Designing a minibinder against a Duganella peptide

The target is a putative modified peptide from an unclassified Duganella, and the sequence used here may be just one domain of it. Its binding site combines a largely hydrophobic helical surface with nearby loops that carry charged side chains.

Target sequence: MNLPSHSSDAVNVLLDKLANDDDFRAKLLAQPAETLAGIGINAGAGDIPDLRTLPSKEVVQANRVAMQEKLGSPVAMALFLLAGTV

Starting binder, a 66-residue minibinder: MSKKEFLRELKRIAKRSVKEARRFIEENREFIGEEIGLDDELIDALIELLERDRKKFFKIVNAIEQ

The two are predicted to dock like this:
């Protein structure tokens, strides 16, 4: 299994969209691997569970700095994508 | 105990018992935070994965070990 590969820019884009973009949030729940690839996060379709929930926009907005720092780690990104939200 | 030795032992316990593996993780939160770099929220996510989907748990642990 390969951990997600991504840049700090990709994490920034992900969090901006989770905080603000309802269409992206819906696409991410429906087509997680494809949606992530579109913003530069390559997580392999067979290794991502169906995301069942996402943190609310308010949670992302309130915790933006901490989430940006945490999700820079490939292991943390993988756990987020496999376990849902923390 | 090294990171690799810890992860090998965790996998051995998890093959035997999810309950014992959860306890092993809980007893070693400080080691996991310091030596593996997972904070308490990520450790909670790892435990949830262990209990929900042991196959994916092993995939994550194997990836950390690499």
């Amino acid at each position: 299994m390969n951990l997600p590969s991504h840049s700090s820019d990709a994490v920034n884009v992900l969090l901006d969209k989770l905080a603000n973009d309802d269409d992206f949030r819906a696409k991410l729940l429906a087509q997680p691997a494809e949606t992530l690839a579109g913003i530069g996060i390559n997580a392999g379709a067979g290794d991502i569970p169906d995301l069942r929930t996402l943190p609310s926009k308010e949670v992302v907005q309130a915790n933006r700095v901490a989430m940006q720092e945490k999700l820079g780690s490939p292991v943390a990104m993988a756990l987020f994508l496999l376990a849902g939200t923390v | 105990m090294s990171k690799k030795e810890f992860l090998r032992e965790l996998k051995r316990i998890a093959k035997r018992s999810v309950k014992e593996a959860r306890r092993f993780i809980e007893e070693n939160r400080e080691f996991i935070g310091e030596e593996i770099g997972l904070d308490d929220e990520l450790i909670d996510a790892l435990i949830e994965l262990l209990e929900r989907d042991r196959k994916k748990f092993f995939k994550i642990v194997n990836a950390i070990e690499q």

Every structure and binding outcome here comes from computation, not from experiment. At the start, binder L38, L42, L46 and I60 gather around target L79, while binder D39 and K59 form salt bridges with target K70 and D47, respectively. Each candidate is made from, and compared with, the reference, meaning the best design so far.

Q: Are the substitutions F31I, E41D and L49I together predicted to weaken or strengthen the binder's association with the target?

A: They strengthen it in the model, and this candidate becomes the reference. In binder helix 3, E41 only grazed target K70 and V86, whereas the shorter D41 forms a salt bridge with K70 and rests against V86. I49 packs against target L79, L82 and A83, where leucine made only glancing contact. Position 31, in helix 2, has no lasting target contact either way. The helix 3 changes plausibly explain the gain, but neither is tested alone.

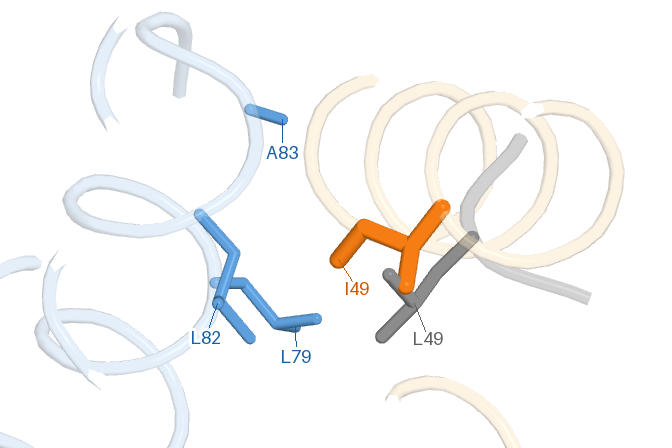
L49I beside target L79, L82 and A83, with the old side chain in gray, the new one in orange and target residues in blue. In every panel, a dashed line is a polar contact in that particular model; only those that persist from model to model count as bonds in the text.

Q: What do R52K, K56T and K59E do to predicted affinity?

A: They lower it sharply. Binder R52, in helix 3, lay against the target's own R52 and hydrogen-bonded to the backbone of target L82; lysine keeps neither contact. In helix 4, T56 trades lysine's polar bonds to target D47 and D50 for packing on L82, and E59 loses the salt bridge to D47. Removing positive charge beside these aspartates probably hurts, though the effects cannot be separated here.

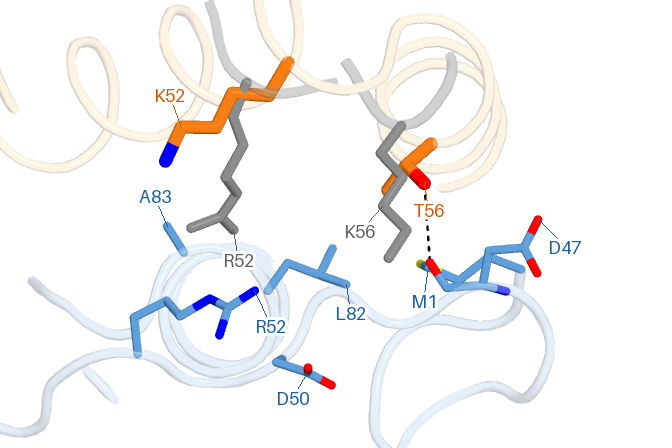
K56T and R52K with target M1, D47, D50, R52, L82 and A83.

Q: True or false: with L42E, the binder is predicted to bind less well than the reference.

A: True, and by a wide margin. L42, in helix 3, nestles among target K70, A76, L79 and V86. With glutamate, the binder cannot be placed reliably on the target. Burying a charge in this mostly nonpolar spot likely costs more than pairing with K70 could repay.

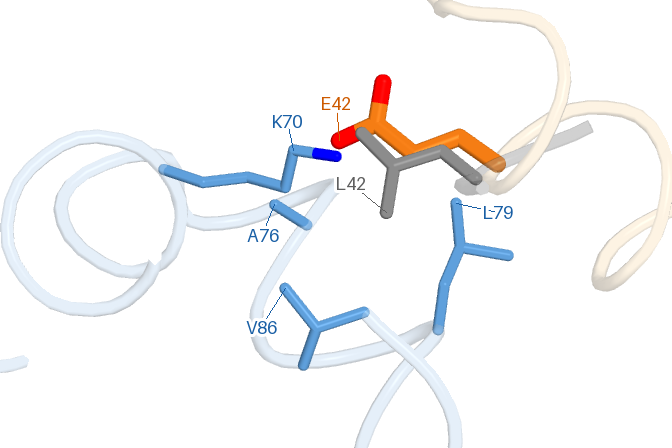
L42E with target K70, A76, L79 and V86.

Q: Could L42Q, R52K and I60V boost predicted affinity?

A: No, they are expected to reduce it greatly. Of leucine's target partners, polar Q42 retains only L79, and K52 again has no lasting contact. In helix 4, V60 packs on target L82 where isoleucine brushed M1, L3, A78 and L79. Binder L46 and I49 also lose their hold on target L79, suggesting a looser hydrophobic center.

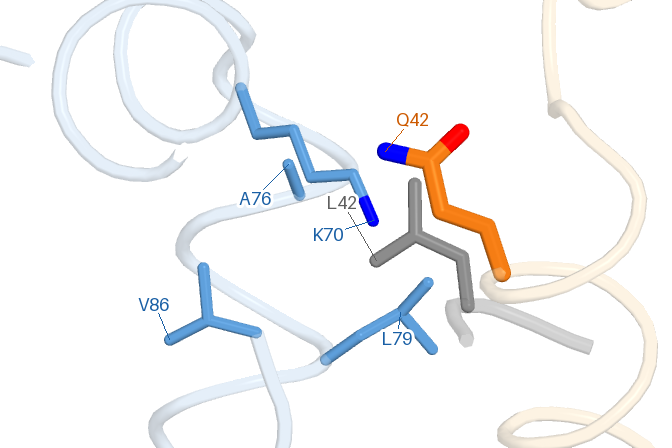
L42Q with target K70, A76, L79 and V86.

Q: Which is predicted to bind more strongly, the reference or a candidate with S2T, D41E and L46G?

A: The reference, by far; the candidate has no dependable modelled pose. Binder S2 lies in a loop without steady target contact, but D41 paired with target K70, and L46 covered target L79. Glycine removes that cover and tends to destabilize helices, making it the likeliest culprit, although it is not isolated.

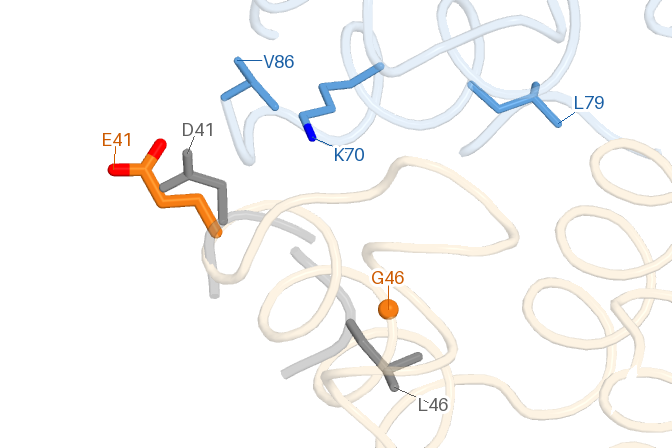
D41E and L46G with target K70, L79 and V86.

Q: Does R52H weaken or strengthen the modelled association?

A: It weakens it severely, leaving the binder's position uncertain. Histidine is shorter than arginine and mostly neutral, so it probably cannot both reach the backbone of target L82 and lie against target R52. Relieving the close approach of like charges evidently does not compensate.

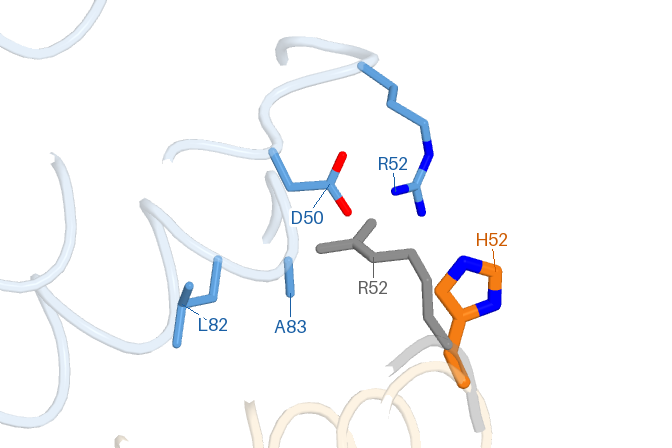
Binder R52H with target D50, R52, L82 and A83.

Q: What happens to predicted affinity with L46D?

A: It falls steeply, and no reliable complex emerges. Leucine at this helix 3 position packs against target L79. Aspartate offers that nonpolar partner a charged group, and it is also a poorer helix former.

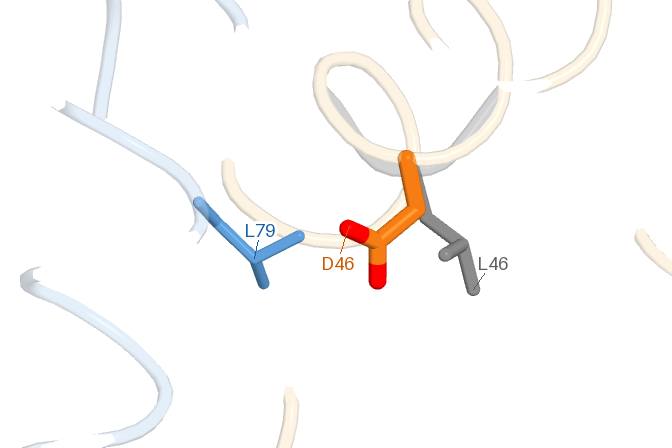
L46D near target L79, with the candidate overlaid on the reference's pose.

Q: True or false: I60L leaves the binder with lower predicted affinity than the reference.

A: False; predicted binding improves, and I60L is carried forward. Isoleucine only skimmed the target, while leucine packs against target M1 and L79. Branching farther from the backbone may let it fit better. Elsewhere, binder A45 gains contact with target L79 as I49 loses it, and binder R52 forms a salt bridge with target D50 that does not persist in later references.

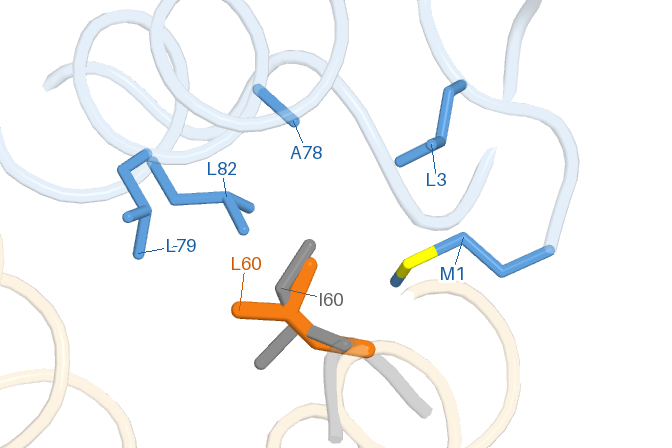
I60L with target M1, L3, A78, L79 and L82.

Q: Could E48K raise the binder's computed affinity?

A: Yes, it likely does, and this candidate is the new reference. Glutamate at this helix 3 position hardly reached target A83. Lysine packs against A83 and hydrogen-bonds to its backbone, plausibly because it can donate to a carbonyl oxygen, which a charged glutamate cannot. Binder I49 also regains target L79, and binder D39 adds packing against target K70.

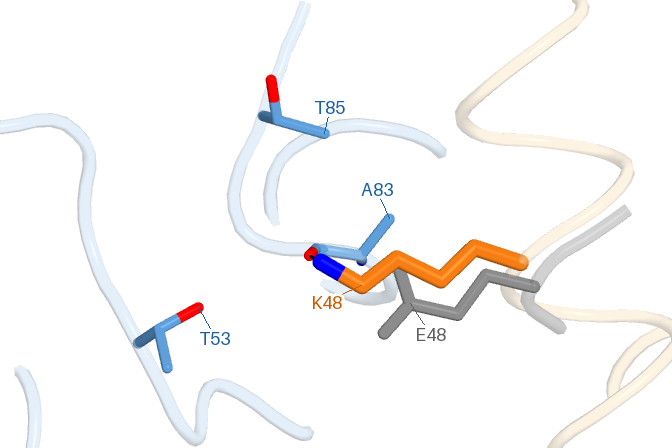
E48K with target T53, A83 and T85.

Q: Rank K56E against the reference: which is expected to bind more strongly?

A: The reference, by a large margin. Binder K56 forms a salt bridge with target D50 and a hydrogen bond to the backbone of target D47. Glutamate puts a negative charge beside both aspartates, and the likely repulsion fits the absence of a trustworthy pose.

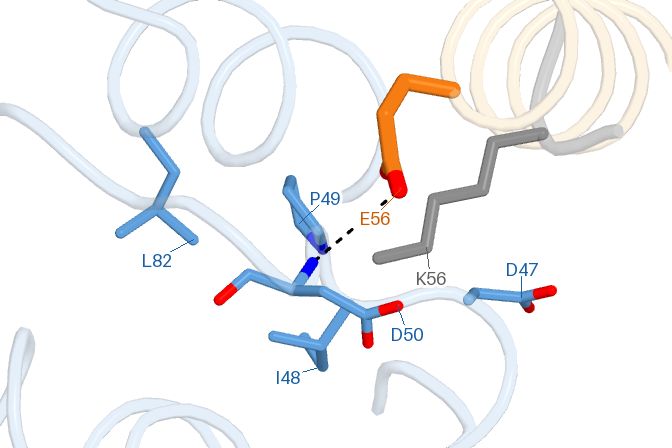
K56E with target D47, I48, P49, D50 and L82.

Q: Do L38V, L42V and K48M weaken or strengthen the predicted association?

A: They weaken it greatly. In the loop before helix 3, V38 contacts target V75 instead of L79. V42 keeps target A76 and V86 but loses K70 and L79, and M48 cannot make lysine's hydrogen bond to target A83. Binder I49 slips off L79 too. The valines seem too short to enclose L79, but the lost hydrogen bond may share the blame.

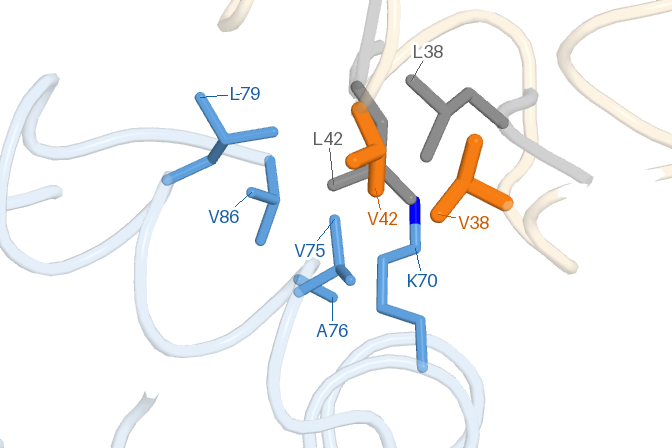
L42V and L38V with target K70, V75, A76, L79 and V86.

Q: What does A45L do to computed affinity?

A: It lowers it drastically, and the binder's placement becomes unreliable. A45, in helix 3, already touches target L79 with just a methyl group. Leucine suits the nonpolar chemistry but is probably too bulky for the space.

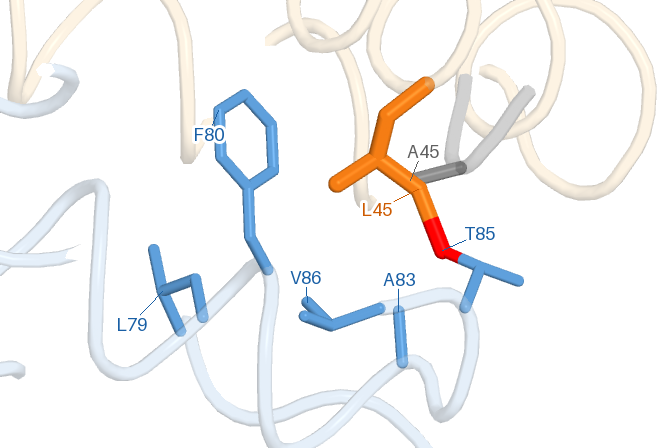
A45L with target L79, F80, A83, T85 and V86.

Q: True or false: with R52K alone, the binder is predicted to bind less well than the reference.

A: True, far less well. Lysine keeps the charge but loses the hydrogen bond to the backbone of target L82 and the packing on target R52. Arginine's flat guanidinium group, which can donate hydrogen bonds and stack on another arginine, appears to be what matters. This substitution may also explain much of the loss in the earlier candidates that carried it.

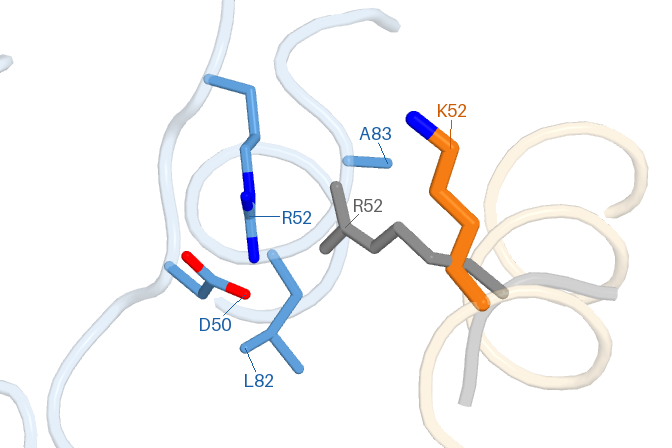
Binder R52K with target D50, R52, L82 and A83.

Q: Could K56R boost predicted binding?

A: No, it is expected to reduce binding substantially. Arginine packs on target P49 and gives up lysine's bonds to D47 and D50. Binder R52 also loses its contacts with target R52 and L82. Positive charge is apparently not enough here; the larger end group may fit poorly and disturb its neighbor.

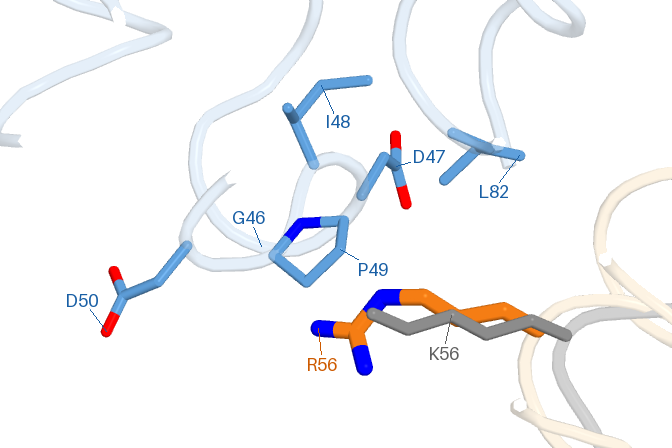
K56R with target G46, D47, I48, P49, D50 and L82.

Q: Which has the stronger predicted binding, D39E or the reference?

A: The reference is far stronger, and the candidate yields no convincing pose. D39, in the loop before helix 3, packs on target K70 and forms a salt bridge with it. Glutamate keeps the charge, so the contacts alone do not explain so large a loss. Its extra length may misplace the carboxylate or alter the loop.

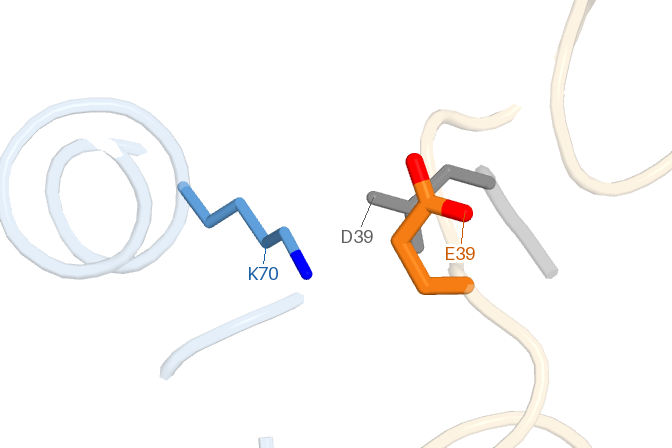
D39E beside target K70.

Q: Are D41A, L42E and I49A predicted to weaken or strengthen the association?

A: They weaken it heavily in the model, which finds no settled pose. Alanine cannot supply D41's salt bridge to target K70 and is probably too small to replace I49 against target L79, L82 and A83. However, L42E was very damaging by itself, so this says little about either alanine.

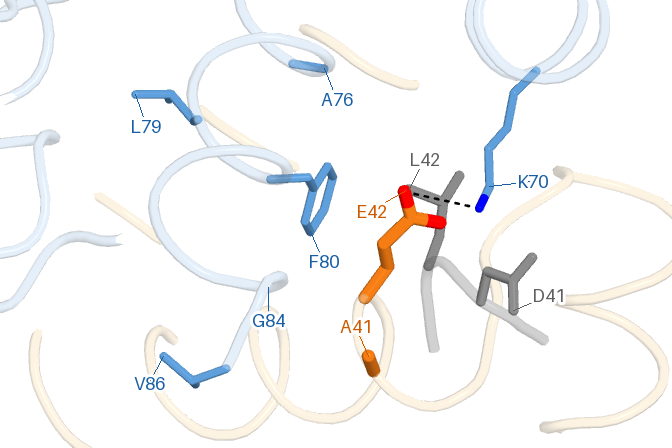
L42E and D41A with target K70, A76, L79, F80, G84 and V86.

Q: What do I49L, R52S and K56T do to modelled affinity?

A: They lower it considerably. L49 keeps target L82 but loses L79 and A83. The short S52 makes no lasting target contact, and T56 again rests on target L82 instead of engaging D47 and D50. Each loses contacts, and their shares of the decline are unknown.

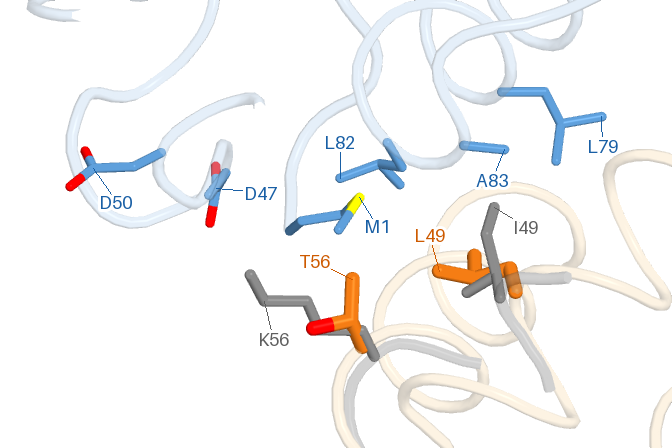
K56T and I49L with target M1, D47, D50, L79, L82 and A83.

Q: True or false: L46E makes predicted binding weaker than that of the reference.

A: True, much weaker, with no secure placement of the binder. Glutamate suits a helix better than aspartate or glycine, yet also fares badly. The shared problem is probably the loss of leucine's nonpolar surface against target L79.

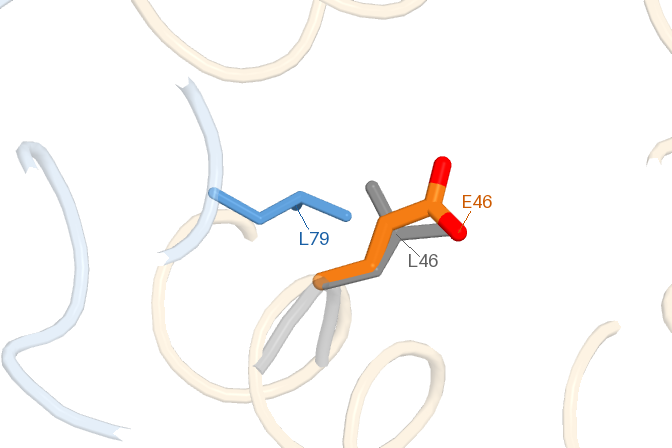
L46E near target L79, with the candidate superimposed on the reference's pose.

The best design overall carries F31I, E41D, E48K, L49I and I60L. It is predicted to bind far better than the starting binder, and its interface is modelled with confidence.

Final sequence: MSKKEFLRELKRIAKRSVKEARRFIEENREIIGEEIGLDDDLIDALIKILERDRKKFFKLVNAIEQ

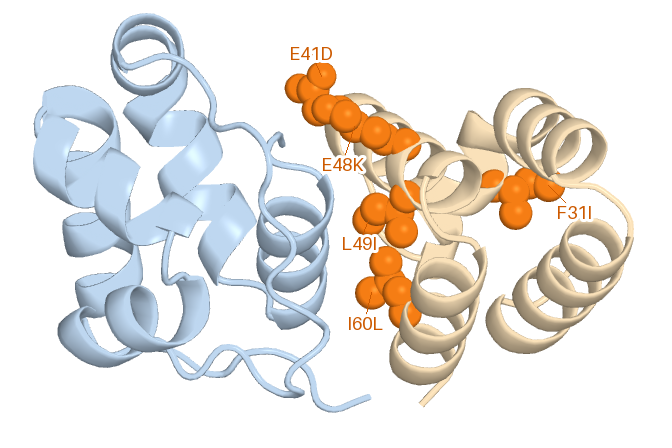
The final complex, with the target in pale blue, the binder in pale orange and side chains that differ from the start as orange spheres.

The predictions favor a close-fitting hydrophobic collar around target L79, formed by binder L38, L42, A45, L46, I49 and L60. The clearest preferences are for leucine at 42, 46 and 60 and a small side chain at 45; L38 and I49 are supported only by candidates with several substitutions. Binder A63 and I64 extend the packing to target L3 and V75, but are never varied.

Around this center, the predictions favor specific polar partners. Binder D39 and D41 pair with target K70, while binder K56 and K59 engage the target's acidic loop at D47 and D50. Binder K48 and R52 hydrogen-bond to the backbone of target A83 and L82, respectively. The models argue against acidic residues at 42, 46 or 56, against extra bulk at 45, and against assuming that equal charge means equal fit: D39E, R52K and K56R each sharply reduce predicted binding.